Binder mutations at the interface with DivIVA

The target is the cell division protein DivIVA from Bacillales, or possibly one domain of it.

Target sequence: MSKKYFTPEEANQLLPYVREEISFLQGLKSQFQDAYREREHLKKSQSATDDDLFTLECKLEFMEMEAQMRLQHMAASGIQVKDIDVGLVDFPALLNGEEVLLCWREGEEAVEHYHGLYDGFIGRKKLD

Starting minibinder sequence: MSKKERRKLMLKKTKVGVPYFLEAKREYPGELPLLMELLFKFLVKAGMSPGDAKKVVDAAAKQ

Modelled complex:
Amino acid sequence: MSKKYFTPEEANQLLPYVREEISFLQGLKSQFQDAYREREHLKKSQSATDDDLFTLECKLEFMEMEAQMRLQHMAASGIQVKDIDVGLVDFPALLNGEEVLLCWREGEEAVEHYHGLYDGFIGRKKLD
Amino acid sequence: MSKKERRKLMLKKTKVGVPYFLEAKREYPGELPLLMELLFKFLVKAGMSPGDAKKVVDAAAKQ
């Protein structure tokens, strides 16, 4: 399959979806950390049953699978999630025949920046 | 792990996974297609055949 390249318009049309997915993943990461800590506490408790630990381990497995599946769906669409915590997302693009990454950070109203494949967020430039 | 032990574990995971799916469905009804895909993958990973997993997911989604 050929690589997907986005125009700024296409990337901006996906932002509602991207915002919802990033927000969900951030919440899921927090829930996972809480459940992981609960599991570690239960392992030390002499009153915890094997069923309590098994149930919590299944929940952790569900959360991990859900995170992987949502990230895979975004990657299959060509969307590159660079950092869930800060909400950093890149979209491959071609500007004047050159491969670049359109760059969006959570809190920004639109996709208005890009950078080279190896420049990262700090090196980003505003479109036009 | 023996074949018998794998089947026993699969059944035990199913008894946890289906109620978890039902709770998530109540809390996030707009996510139903994603939750169905998640439960399906969970059941298959636990050792259930894809055909049986589909039947379980379809039945749970109707509850």

All structures and effects on binding described here are computed predictions, not measurements.

1. Does Glu37→His render the binder less effective at binding the target? Prediction: Yes, far less effective. In the binder's second helix, Glu37 rests against target Met69 and hydrogen-bonds to target His73. With histidine there, no reliable bound structure emerges. The glutamate's hydrogen bond may therefore matter, though the cause cannot be traced directly. The starting design remains the incumbent, the best design so far.

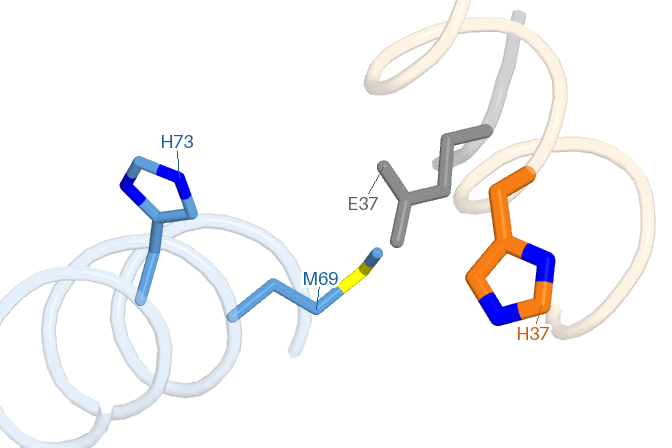
Glu37→His near target Met69 and His73, with the old side chain in gray, the new one in orange and target residues in blue. The close-ups each come from a single predicted structure, whose polar contacts are dashed; the text goes by what most predictions agree on, which may be fewer bonds.

2. Is Lys41→Tyr bad news for binding? Prediction: Yes, binding is expected to suffer badly. Binder Lys41, a turn further along the second helix, lies against target Met69. The tyrosine variant cannot be placed on the target with confidence. A bulky, rigid ring may fit poorly where a flexible chain can bend aside. Lys41 stays.

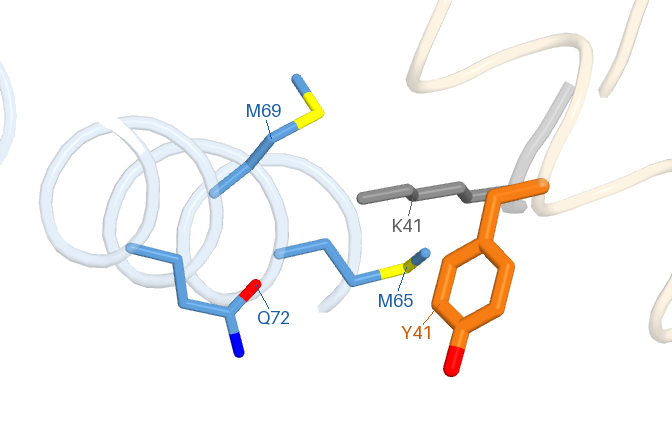
Lys41→Tyr laid onto the earlier design's pose, beside target Met65, Met69 and Gln72.

3. Could Lys12→Arg weaken the interaction with the target? Prediction: Unlikely; it should strengthen it greatly. In the binder's first helix, Lys12 forms a salt bridge with target Asp51 and leans on target Phe54. Arginine keeps both contacts, and its broad guanidinium group also reaches target Asp50. Elsewhere, binder Phe42 gains contact with target Cys58, while binder Lys45 leaves target Met65. The benefit may come from overall fit rather than charge alone. Arg12 joins the incumbent.

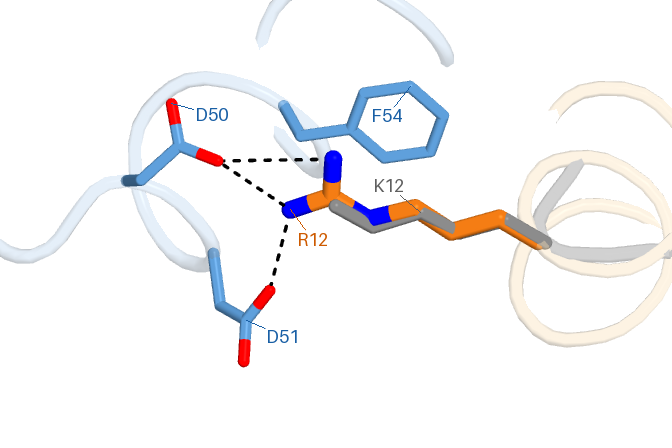
Lys12→Arg with target Asp50, Asp51 and Phe54.

4. True or false: relative to the incumbent, Leu38→Trp would favor binding. Prediction: False; it would strongly disfavor binding. From the binder's second helix, Leu38 nestles among target Phe62, Met65, Glu66 and Met69. Tryptophan yields no dependable model of the complex, plausibly because its large indole ring overfills a site that accommodates leucine. Leu38 is kept.

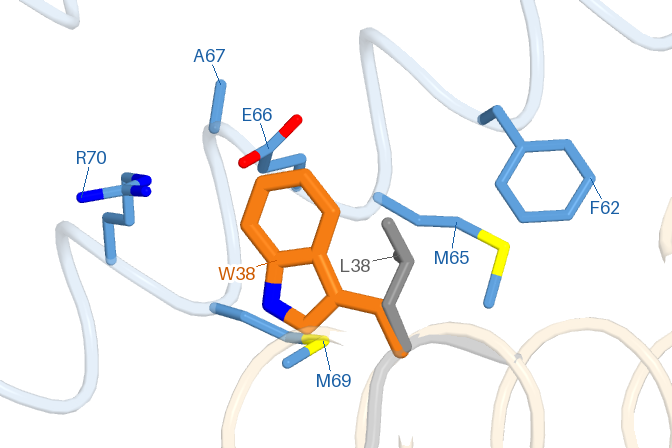
Leu38→Trp laid onto the earlier design's pose, among target Phe62, Met65, Glu66 and Met69.

5. Does Leu38→His improve complementarity at the interface? Prediction: No, modelled binding worsens. Histidine touches the same target residues as leucine and adds a hydrogen bond to the backbone of target Phe62. That bond probably fails to repay the cost of putting a polar ring in a largely nonpolar site. Among other shifts, binder Val16 loses target Phe54, and binder Glu31 approaches the similarly charged target Glu20 and Glu21. The incumbent stands.

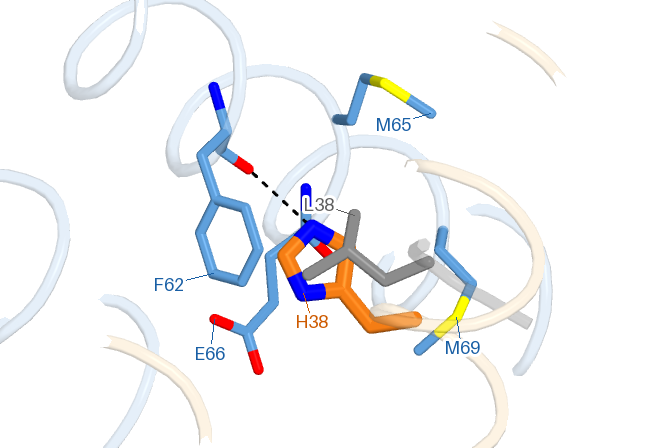
Leu38→His with target Phe62, Met65, Glu66 and Met69.

6. Does Leu38→Lys make the binder less effective at binding the target? Prediction: Yes, much less effective. Leucine's snug seat against target Phe62, Met65 and Met69 gives way to an uncertain binding arrangement. Although target Glu66 is close, burying a charged amine among those hydrophobic side chains is probably costly. Leu38 again stays.

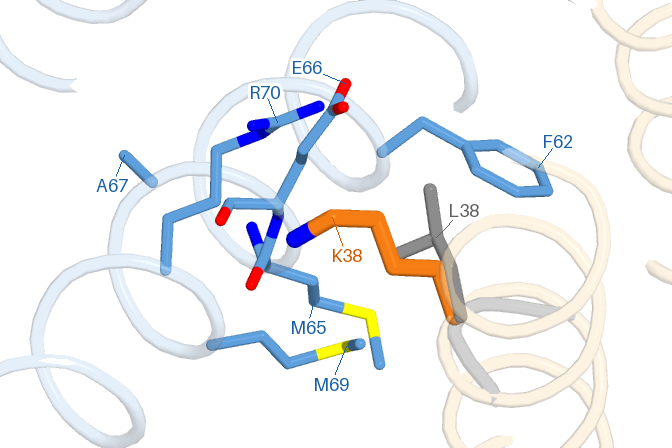
Leu38→Lys laid onto the earlier design's pose, among target Phe62, Met65, Glu66 and Met69.

7. Is Tyr20→Leu bad news for binding? Prediction: No, good news: computed binding rises. Tyr20, in the binder's first helix, lies against target Lys59 and Phe62. Leucine holds those contacts and also meets target Cys58, suggesting that a compact, branched side chain settles better into this surface than a phenol ring. The gain comes even though binder Glu31 moves near the like charge of target Glu21. Leu20 is carried forward.

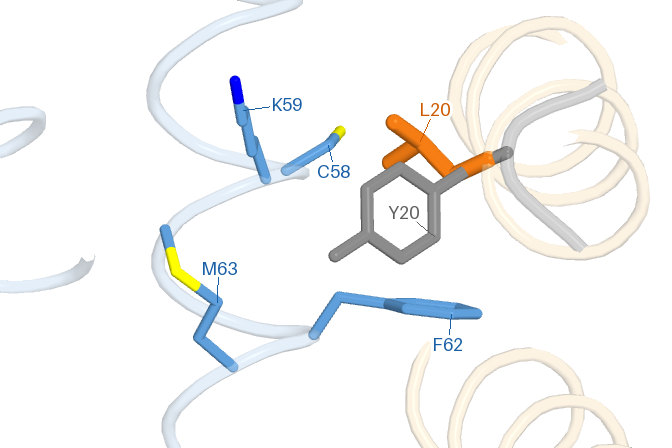
Tyr20→Leu with target Cys58, Lys59, Phe62 and Met63.

8. Could Arg12→Tyr weaken the interaction with the target? Prediction: Yes, it likely weakens it severely. Binder Arg12 pairs with target Asp50 and Asp51 and touches target Phe54, whereas the tyrosine variant has no trustworthy placement. Tyrosine cannot form salt bridges, but the trouble could just as well be its stiff aromatic shape. The incumbent keeps Arg12.

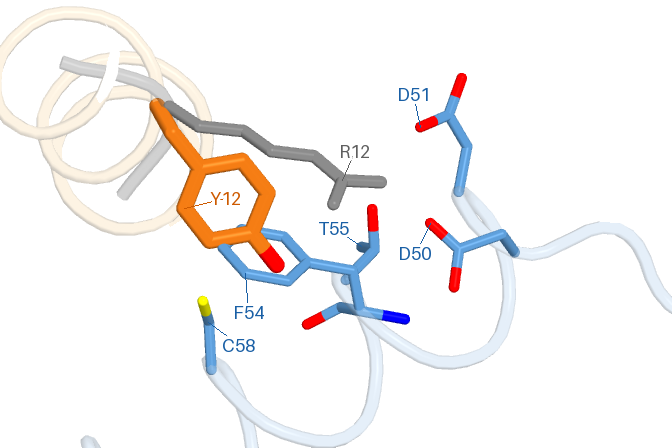
Arg12→Tyr laid onto the earlier design's pose, near target Asp50, Asp51 and Phe54.

9. True or false: compared with the incumbent, Leu34→Phe would favor binding. Prediction: False; binding would be essentially unaffected. Leu34, early in the binder's second helix, contacts target Met69 and Arg70. Phenylalanine spreads across target Glu66, Met69, Arg70 and His73, but binder Glu37 loses its hydrogen bond to that histidine. The broader packing and the lost bond may cancel out. Leu34 remains.

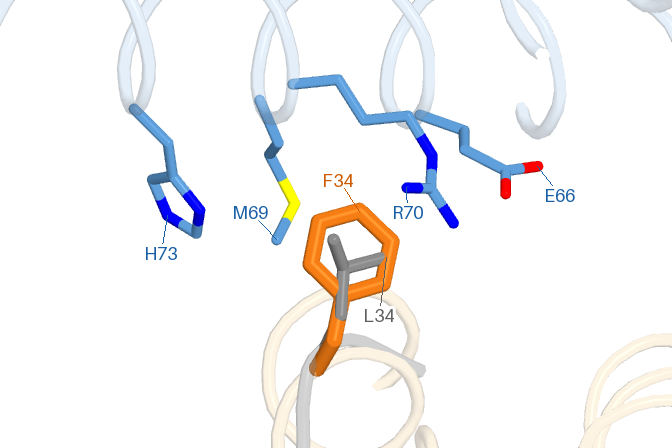
Leu34→Phe with target Glu66, Met69, Arg70 and His73.

10. Does Tyr28→Arg improve complementarity with the target? Prediction: Yes, modelled binding improves. Tyr28, in the loop between the binder's helices, rests on target Phe24. Arginine preserves that contact and adds a salt bridge to target Glu66. This pairing appears to outweigh the nearness of like charges, with binder Arg28 close to target Arg70 and binder Glu31 now close to target Glu66. Arg28 enters the incumbent.

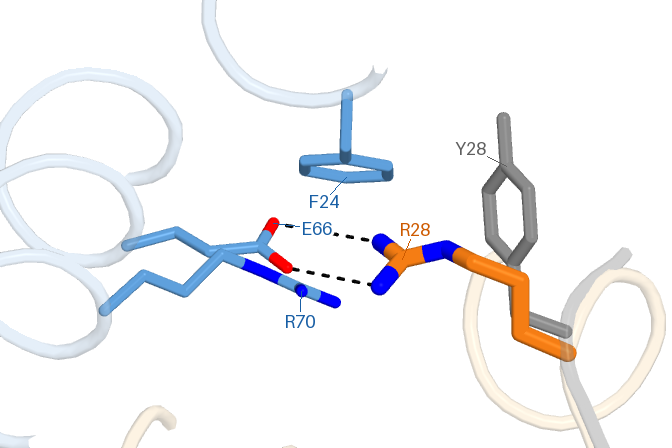
Tyr28→Arg with target Phe24, Glu66 and Arg70.

11. Does Arg12→Asp render the binder less effective at binding the target? Prediction: No; about equally effective. Aspartate still touches target Phe54 but gives up the salt bridges to target Asp50 and Asp51. The contacts do not explain why reversing the charge is tolerated, and the result cautions against crediting arginine's earlier gain to salt bridges alone. Arg12 is retained.

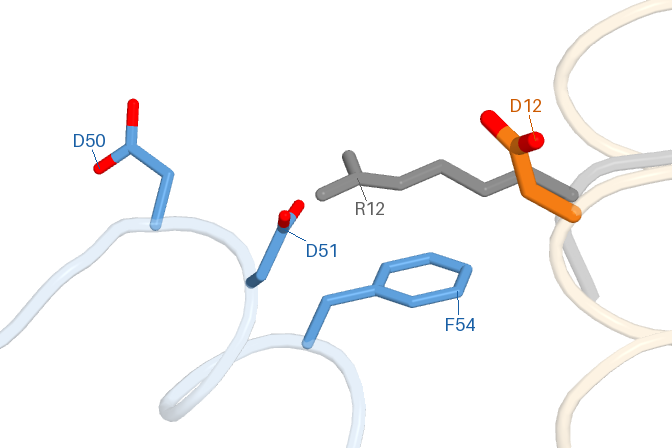
Arg12→Asp with target Asp50, Asp51 and Phe54.

12. Is Phe21→Met bad news for binding? Prediction: No, it is neutral news. Phe21, in the binder's first helix, only grazes target Phe62, and methionine does likewise. Exchanging one hydrophobic side chain for another at the fringe of the interface presumably changes little for the target. Phe21 stays.

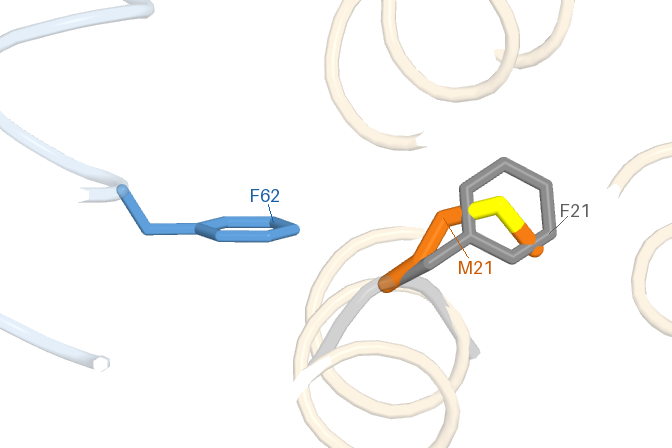
Phe21→Met beside target Phe62.

13. Could Arg28→Phe weaken the interaction with the target? Prediction: Yes, it likely weakens it. Phenylalanine keeps the binder's loop against target Phe24 but cannot form the salt bridge to target Glu66. Relief from nearby like charges apparently does not compensate. As with tyrosine, aromatic packing alone seems to offer less than arginine does. Arg28 holds its place.

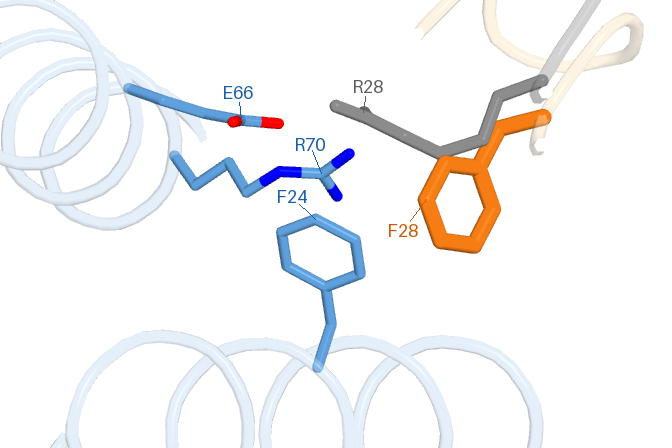
Arg28→Phe with target Phe24, Glu66 and Arg70.

14. True or false: relative to the incumbent, Glu31→Asp would favor binding. Prediction: False; binding would stay about the same. Glu31, in the binder's loop, forms a salt bridge with target Arg70 while sitting near target Glu21 and Glu66. The shorter aspartate keeps the bridge and draws clear of Glu21, though not of Glu66. Either acid seems able to serve, and Glu31 is kept.

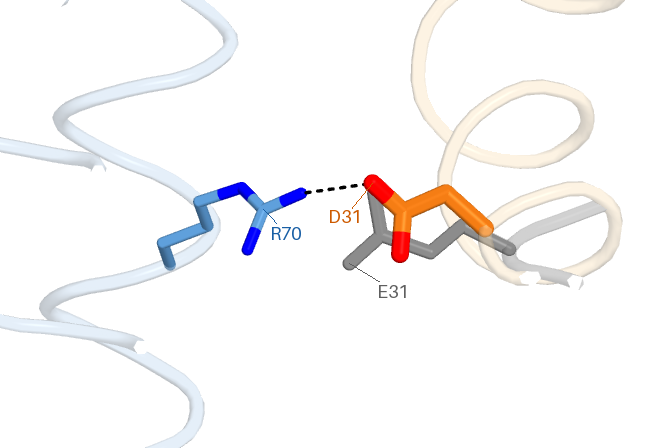
Glu31→Asp beside target Arg70.

15. Does Arg28→Lys improve complementarity at the interface? Prediction: No, computed binding worsens. Like arginine, lysine touches target Phe24, pairs with target Glu66 and sits near target Arg70, so the contacts do not account for the drop. Arginine's flat guanidinium group may offer better packing or hydrogen-bond geometry than a simple amine. The incumbent is unchanged.

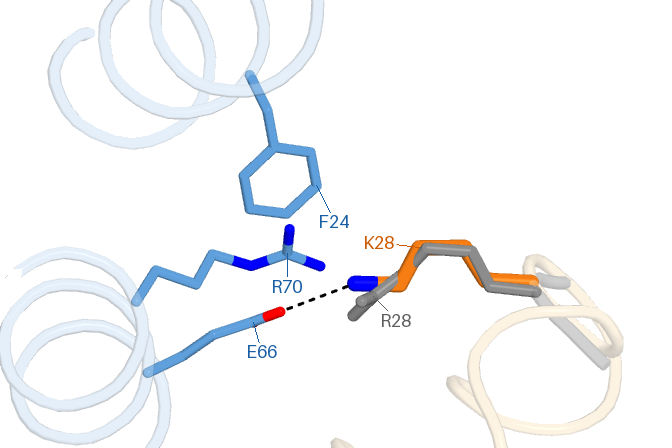
Arg28→Lys with target Phe24, Glu66 and Arg70.

16. Does Lys41→Asn leave the binder less effective at binding the target? Prediction: No; roughly as effective. Where lysine lies against target Met69, asparagine merely brushes it and target Met65. Binder Leu34 also loses touch with Met69. The lysine's packing thus seems dispensable, which points to ring bulk as the likelier problem with tyrosine here. Lys41 remains.

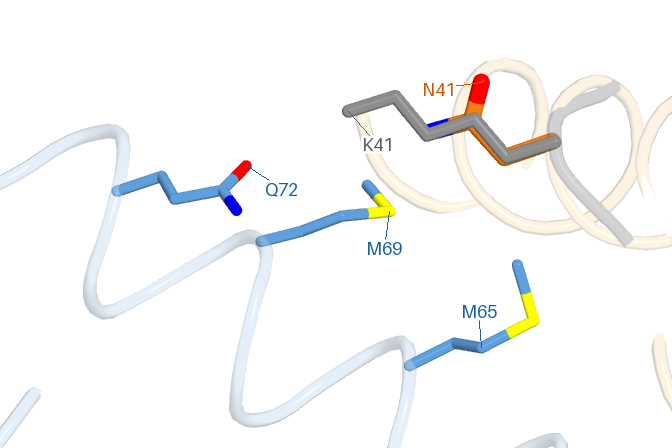
Lys41→Asn with target Met65, Met69 and Gln72.

17. Is Phe42→Arg bad news for binding? Prediction: No, little change is expected. Phe42, in the binder's second helix, contacts target Cys58, Glu61, Phe62 and Met65. Arginine retains Phe62 and Met65 and hydrogen-bonds to the Phe62 backbone. The first helix adjusts too: binder Val16 trades target Phe54 for Phe62, and target Cys58 gains binder Lys13 while losing binder Leu20. These gains and losses may balance. Phe42 stays.

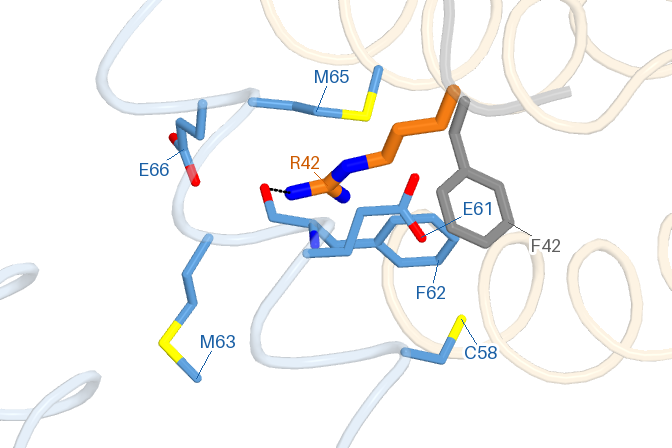
Phe42→Arg with target Cys58, Glu61, Phe62 and Met65.

The best design overall is the incumbent from trial 10, which carries Lys12→Arg, Tyr20→Leu and Tyr28→Arg. It is predicted to bind far better than the starting design, and its interface is modelled with confidence.

Final sequence: MSKKERRKLMLRKTKVGVPLFLEAKRERPGELPLLMELLFKFLVKAGMSPGDAKKVVDAAAKQ

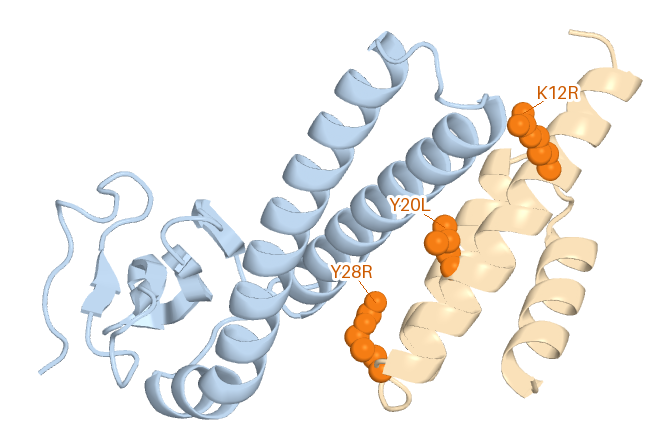
The whole final complex, with the target in pale blue, the binder in pale orange and the side chains that differ from the start as orange spheres.

The predictions favor a binder that covers the target's hydrophobic stretch of Phe54, Cys58, Phe62, Met65 and Met69, with polar partners around the rim. Binder Leu9, Val16, Leu20, Leu34, Leu38 and Phe42 supply the central packing. Leucine is preferred to tyrosine at position 20, and to tryptophan, histidine or lysine at position 38, suggesting that both sites want a medium-sized aliphatic side chain.

At the rim, the predictions favor arginine at binder position 28, against target Phe24 and Glu66, where neither lysine nor the aromatic rings tried can match it. They favor glutamate over histidine at position 37, facing target His73, and accept either acid at position 31, facing target Arg70. At position 12, arginine does far better than lysine, yet aspartate about matches arginine in a later incumbent, so positive charge does not appear essential. Binder Lys13 and Lys45 pair with target Glu61, but like Leu9 and Val16 they are untested.

The binder tolerates Met21, Phe34, Asn41 or Arg42 individually, without predicted gain. The substitutions most strongly disfavored are tyrosine at position 12 or 41, histidine at position 37, and tryptophan or lysine at position 38.